# Reading a minibinder interface with BolA

The target is the transcriptional regulator BolA from Alphaproteobacteria, or possibly one domain of it. The site combines a helical surface, a neighbouring strand and nearby loops, which a 94-residue minibinder meets mainly with its own strands.

Target sequence: MSTKDTISAKLTAEFSPDYLNVIDESENHRGHGGWREGGETHFRVQISAKAFEGMNRVARHRAIHEILAEELADSVHALALEIRTPDEPDPRAARVAGQG

Starting binder sequence: MIEYEDDDFIIDIRFVEPGRYLAIMFLKYEVPKDISDEELKRLAKKAARIALKVAKKHGIKNAKFKFILVVSKHGIFISFDYDPNKGFSNFVIQ

A model of the two together, with the target as the first chain:
Amino acid sequence: MSTKDTISAKLTAEFSPDYLNVIDESENHRGHGGWREGGETHFRVQISAKAFEGMNRVARHRAIHEILAEELADSVHALALEIRTPDEPDPRAARVAGQG
Amino acid sequence: MIEYEDDDFIIDIRFVEPGRYLAIMFLKYEVPKDISDEELKRLAKKAARIALKVAKKHGIKNAKFKFILVVSKHGIFISFDYDPNKGFSNFVIQ
């Protein structure tokens, strides 16, 4: 199972998100420290879940980093998080309107 | 898990395997969007030295660390490694 699939499965199981998109951005960081061939070192996570209600920015980041600690300890060097709840504005709504 | 907090940082230190730890560190204030790589590295090393001191206080010695400092609501962070014989290396800024 790929690192991307593992991240997606863990976040789904823990937070039951109404929206989740896990993007491997490793090519954007080619040549930087920590980058390696084969990819899967730099991820962007776009997630919306009711589980984040009542949590401030640091608490949301801590919760996700805690769930993904094994991946962050191993091959994942960077994790860009775009975290919201369903009640918060989705800046992506116009871009992804055709996806459902 | 070892938890630490001061005015600048929240630091969570987690066991990975014998001799290897993960420390995830959160900056409690915003930095300028145009902050230099050198200043980001300086902040990251400052947080990591605190984490190493805290780890030592809890009996963790001669261990490798992976460090991640989360700096901003815009998702800026630095990851890097620590080896007790080599020091800090492999800085990645996103």
């Amino acid at each position: 199972m790929s690192t991307k699939d593992t991240i997606s499965a863990k976040l789904t199981a823990e937070f039951s998100p109404d929206y989740l998109n896990v993007i491997d951005e490793s090519e954007n960081h080619r040549g930087h420290g920590g980058w390696r061939e084969g990819g899967e070192t730099h991820f962007r996570v776009q997630i919306s879940a009711k589980a984040f209600e009542g949590m401030n920015r640091v608490a949301r980041h801590r919760a996700i980093h805690e769930i993904l600690a094994e991946e962050l300890a191993d091959s994942v060097h960077a994790l860009a998080l775009e975290i919201r709840t369903p009640d918060e504005p989705d800046p992506r709504a116009a871009r992804v309107a055709g996806q459902g | 898990m070892i938890e630490y907090e001061d005015d600048d940082f929240i630091i969570d230190i987690r066991f990975v395997e014998p001799g290897r730890y993960l420390a995830i560190m959160f900056l409690k204030y915003e930095v300028p969007k145009d902050i230099s790589d050198e200043e980001l590295k300086r902040l990251a090393k400052k947080a990591a030295r605190i984490a190493l001191k805290v780890a030592k206080k809890h009996g963790i010695k001669n261990a490798k660390f992976k460090f991640i400092l989360v700096v901003s609501k815009h998702g800026i962070f630095i990851s890097f490694d620590y080896d007790p014989n080599k020091g800090f290396s492999n800085f990645v800024i996103q």

The target's helical surface runs from R57, V58, H61 and R62 through H65 and E66 to A69, L72 and A73. A loop carrying V76 and H77 then leads into the target strand, A78 to L81. Every structure and outcome here comes from computation rather than from an assay. Each variant is built on and compared with the incumbent, the best design so far, and its substitutions are carried forward only if it ranks higher.

## The margins of the site

The variant V92→R leaves predicted binding about where it was. In a binder loop, valine rests against target G33, whereas the longer arginine reaches target H77 and hydrogen bonds to it. One peripheral contact seems to replace another of similar worth, and V92 stays.

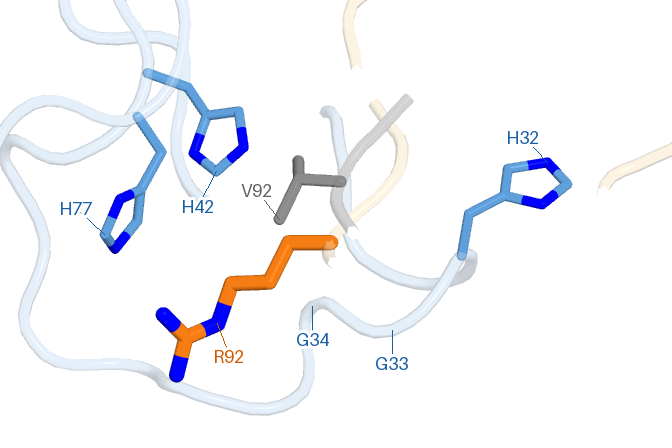
Binder V92→R, with the old side chain in gray, the new one in orange and target H32, G33, G34, H42 and H77 in blue. Each close-up shows one of several predicted models, with close polar atoms joined by dashes; the text counts only contacts that most of the models share.

With G75→A, the modelled interaction gets weaker. This glycine in binder strand 5 has no consistent target contact in the starting design, and the variant cannot be placed reliably on the target, so contacts offer no explanation. Perhaps the position has no room for a methyl group, or needs a backbone shape that glycine adopts more easily.

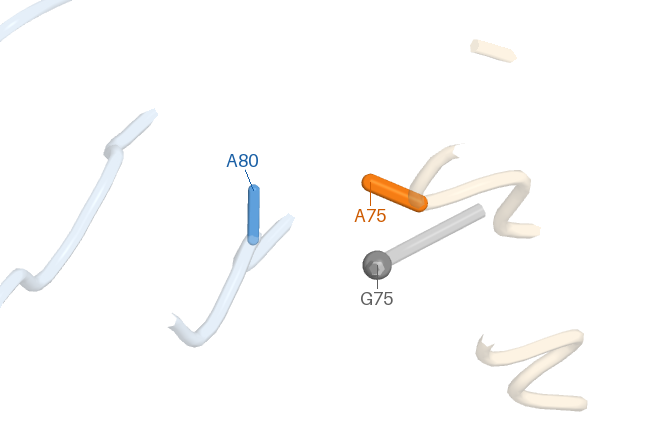
Binder G75→A, shown with target A80.

The pair I10→W/R20→N is predicted to diminish binding. In the incumbent, I10 on strand 2 lies against target R62, and R20 on strand 3 hydrogen bonds to the backbone of target A73. The variant's docking is too uncertain to read new contacts. Tryptophan may be too bulky, or asparagine too short to reach, but neither can be singled out.

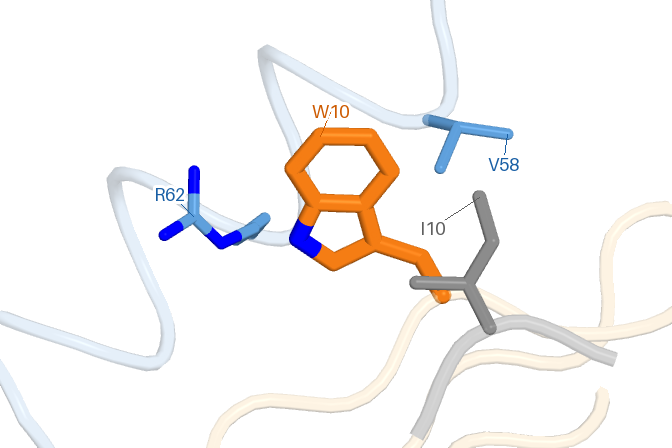
Binder I10→W, shown with target V58 and R62.

## The target strand and the helix at R57

S79→F makes the modelled interaction stronger and gives a new incumbent. Serine on binder strand 5 only grazes target H77, while phenylalanine lies across H77, A78 and L79, plausibly burying more nonpolar surface. Other contacts shift too. Binder F77 exchanges target L79 for H61 and L81, binder R14 moves from target A69 to E66, and binder I10 leaves target R62.

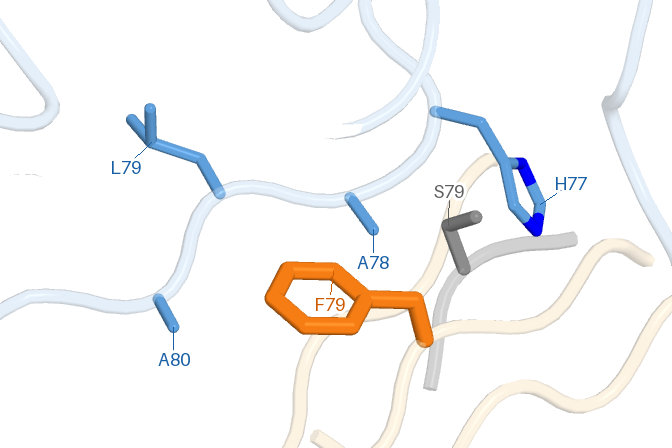
Binder S79→F, shown with target H77, A78, L79 and A80.

Together, K73→R/F77→S are predicted to boost binding, and both are carried forward. On binder strand 5, F77 gives up contacts with target H61, A80 and L81, and the serine hydrogen bonds to the backbone of target L79. In the preceding binder loop, arginine presses closer to target R57 than lysine does, despite their shared positive charge.

Elsewhere, target R62 gains a salt bridge with binder E3 and regains binder I10, and binder L22 shifts from target L72 to A73. Binder K66 and N90 lose touch with target H77 and G33, respectively. A smaller residue at 77 may let the chains settle differently, though this variant cannot apportion the credit.

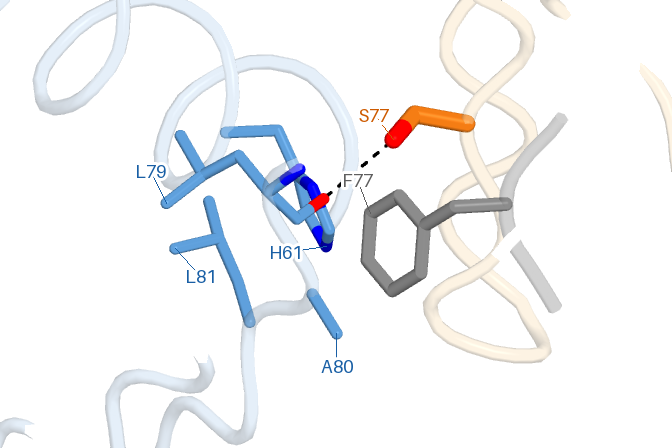
Binder F77→S, shown with target H61, L79, A80 and L81.

The modelled interaction gets stronger with S72→P, which joins the incumbent. Serine in this binder loop already touches target R57 and H61. Proline keeps both, adds target V58 and makes a backbone hydrogen bond to H61. Its nonpolar ring may suit the valine better than a hydroxyl does, and could also stiffen the loop.

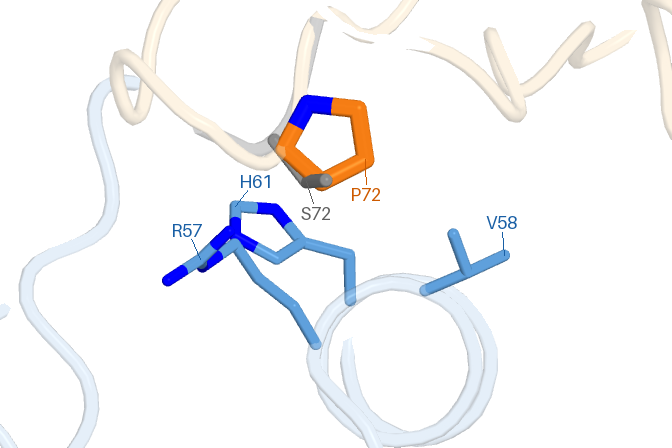
Binder S72→P, shown with target R57, V58 and H61.

## The H77 loop and the helical face

Under F26→L/F79→D, predicted binding falls sharply. Leucine on binder strand 3 retains target V58, H61 and R62 but loses H65. Aspartate at 79 stays against target H77 and A78 and hydrogen bonds to the A78 backbone, yet loses L72, V76 and L79. Binder K66 also stops resting on target L72 and A73. Putting a charge against a largely nonpolar patch is probably costly, although losing the ring at 26 may contribute.

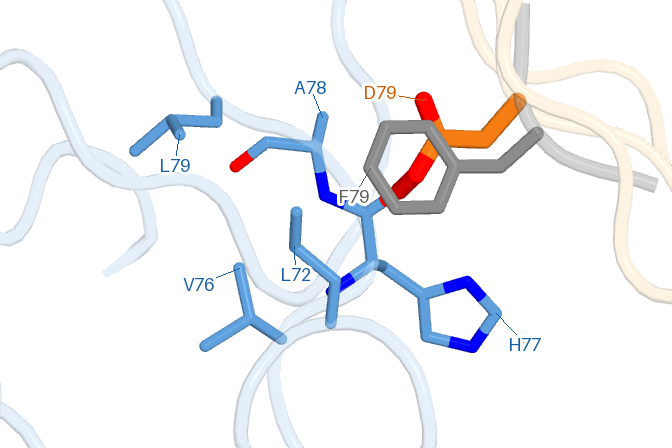
Binder F79→D, shown with target L72, V76, H77, A78 and L79.

R73→S/F79→S leaves the modelled interaction essentially unchanged, so the incumbent stands. Serine at 73 largely withdraws from target R57, removing a close pairing of like charges. Serine at 79 replaces the ring's broad contact with a hydrogen bond to the backbone of target H77, and binder K66 again loses its packing against target L72 and A73. Both substitutions could be neutral, or a gain could be cancelling a loss.

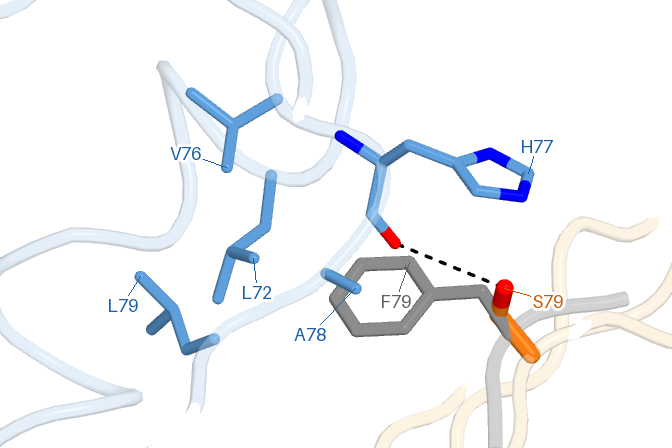
Binder F79→S, shown with target L72, V76, H77, A78 and L79.

Predicted binding holds steady with R14→Y, which is not adopted. Arginine on binder strand 2 forms a salt bridge with target E66 and touches A69, while tyrosine keeps only the A69 contact. The bridge seems to add little, as often happens when water can solvate both charges well.

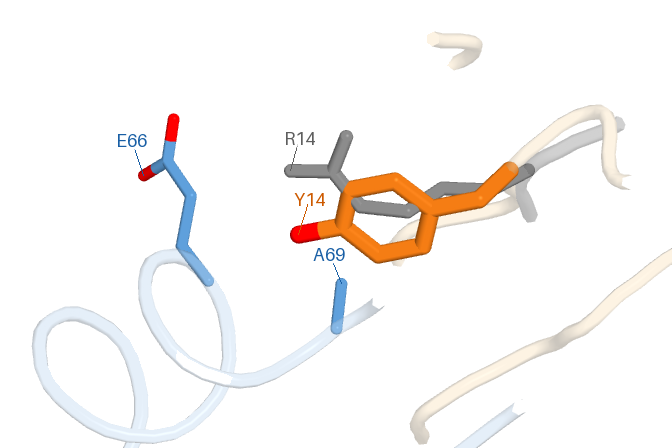
Binder R14→Y, shown with target E66 and A69.

I10→K makes the modelled interaction much weaker. Either side chain on binder strand 2 lies against target R62, but lysine brings a positive charge close to the arginine. Repulsion is the likely cost, especially as the binder's acidic residues use R62 as a partner. A contact can persist while its chemistry turns unfavourable.

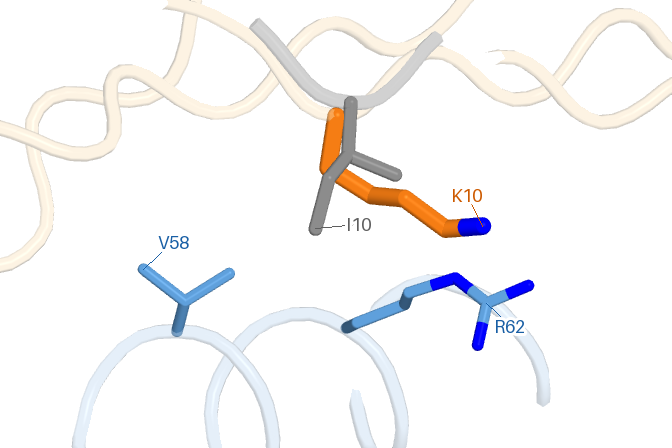
Binder I10→K, shown with target V58 and R62.

The combination R20→K/F79→S is predicted to diminish binding. Lysine preserves the charge at binder position 20 but loses the hydrogen bond to the backbone of target A73, which it scarcely reaches. Serine at 79 again trades broad packing for a hydrogen bond to the target H77 backbone, and binder K66 eases away from target L72 and A73. Either substitution, or both, could account for the drop.

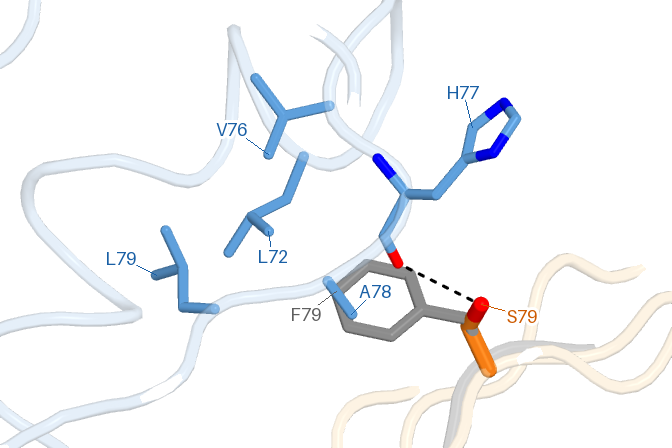
Binder F79→S, with target L72, V76, H77, A78 and L79 drawn.

With F79→M/Q94→T, the modelled interaction is about as strong as before, and neither substitution is kept. Methionine touches target H77 and A78, a smaller footprint than the ring's. At the binder's C terminus, threonine keeps the contact with target A78 but lacks glutamine's hydrogen bond to target H29. A flexible nonpolar side chain may be adequate at 79, unless the threonine is masking a loss.

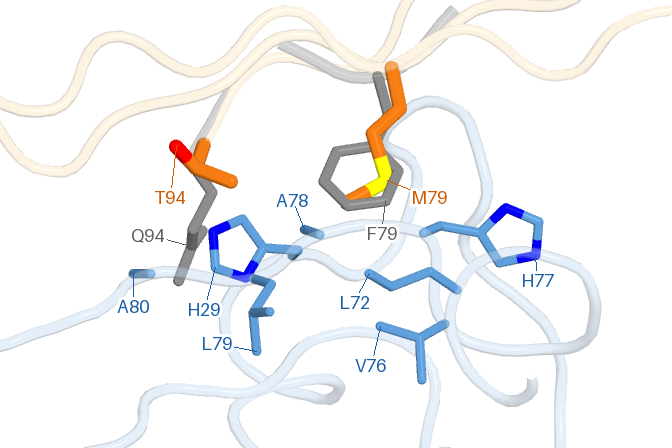
Binder F79→M/Q94→T, shown with target H29, L72, V76, H77, A78, L79 and A80.

## Around target R57, H61 and H65

On its own, R73→S is predicted to boost binding, and this variant becomes the incumbent. Arginine in the binder loop sits against target R57, whereas serine hardly meets it, so relief of charge repulsion probably outweighs the lost contact. This suggests that F79→S cancels a gain in the earlier R73→S/F79→S variant. It also hints that F77→S is the helpful half of K73→R/F77→S, though it is never tested alone.

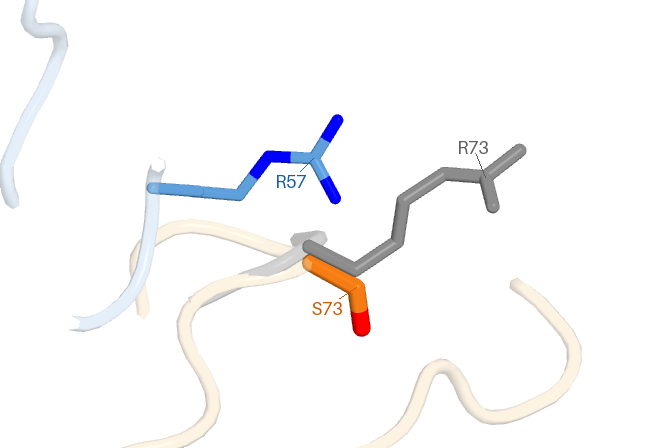
Binder R73→S, shown with target R57.

The modelled interaction gets far weaker with S77→Y. Tyrosine lies against target L79 and L81 but forfeits serine's hydrogen bond to the L79 backbone. Binder F79 also loses target V76, while binder F26 picks up target V58. A large ring here may hold the binder off the target strand, which would fit the earlier improvement when F77 is replaced.

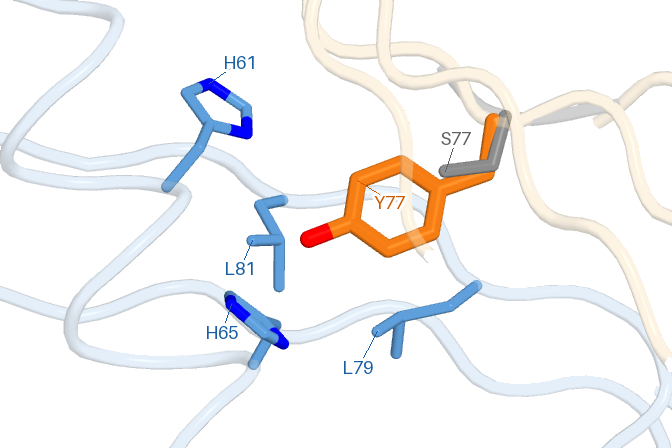
Binder S77→Y, shown with target H61, H65, L79 and L81.

P72→A makes no appreciable difference to predicted binding, and proline stays. Alanine touches the same target residues, R57, V58 and H61, and binder F26 gains contact with V58. Since alanine does about as well, proline's advantage over serine probably owes more to a compact nonpolar surface than to rigidity.

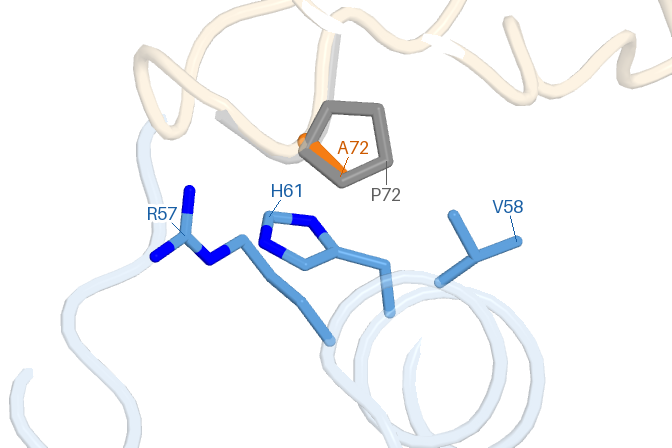
Binder P72→A, shown with target R57, V58 and H61.

V70→H is predicted to diminish binding greatly and is not kept. Valine on binder strand 4 nestles against target H61 and H65. The variant has no dependable bound arrangement, so its contacts cannot be read, but a larger, polar ring may not fit the space that valine fills.

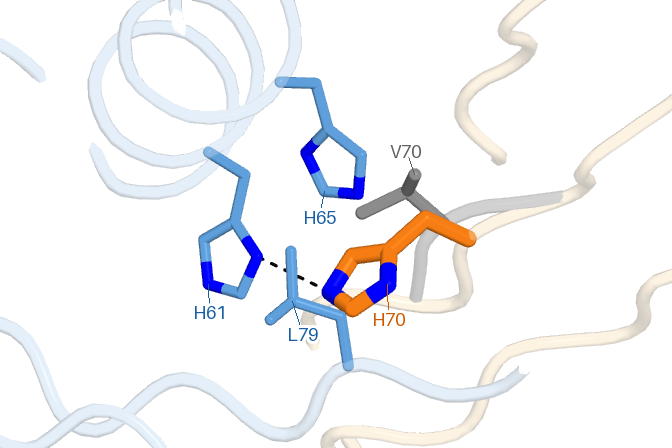
Binder V70→H, shown with target H61, H65 and L79.

## The whole interface

The best design overall carries S72→P/K73→S/F77→S/S79→F relative to the start. Its modelled interaction is far stronger than the starting design's, and its interface is predicted with confidence.

Final binder sequence: MIEYEDDDFIIDIRFVEPGRYLAIMFLKYEVPKDISDEELKRLAKKAARIALKVAKKHGIKNAKFKFILVVPSHGISIFFDYDPNKGFSNFVIQ

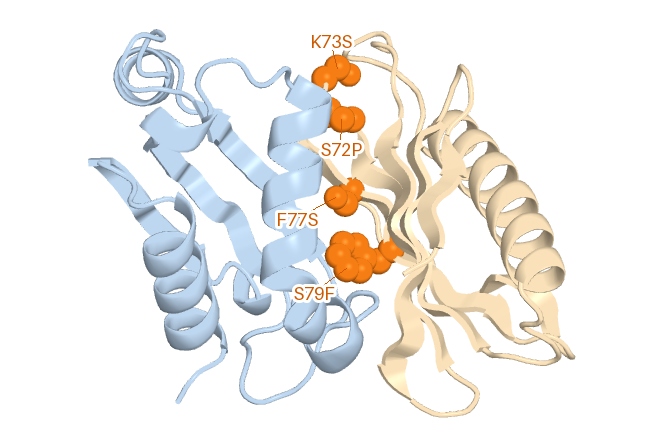
The final complex, with the target in pale blue, the binder in pale orange and side chains that differ from the start as orange spheres.

Along the target strand, the predictions favor small binder residues at 75 and 77 and a large nonpolar one at 79. In the final model, binder G75 makes a backbone-to-backbone hydrogen bond with target L81, and binder S77 bonds to the backbone of target L79. Binder F79 covers target L72 and V76 through L79. Methionine may serve there, but serine and probably aspartate are poorer choices, as are alanine at 75 and tyrosine at 77.

Against the target helix, the predictions favor nonpolar binder side chains: isoleucine at 10, valine rather than histidine at 70, and proline or alanine at 72. Binder F26 and R20 are prudent to keep, although each is changed only alongside another substitution. Binder positions 14 and 92, and perhaps 94, look more forgiving.

Finally, the predictions favor keeping positive charge away from target R57 and R62. The best design has neutral residues at 10 and 73, and forms salt bridges from binder E3 and D12 to target R62 and from binder E30 to target R57.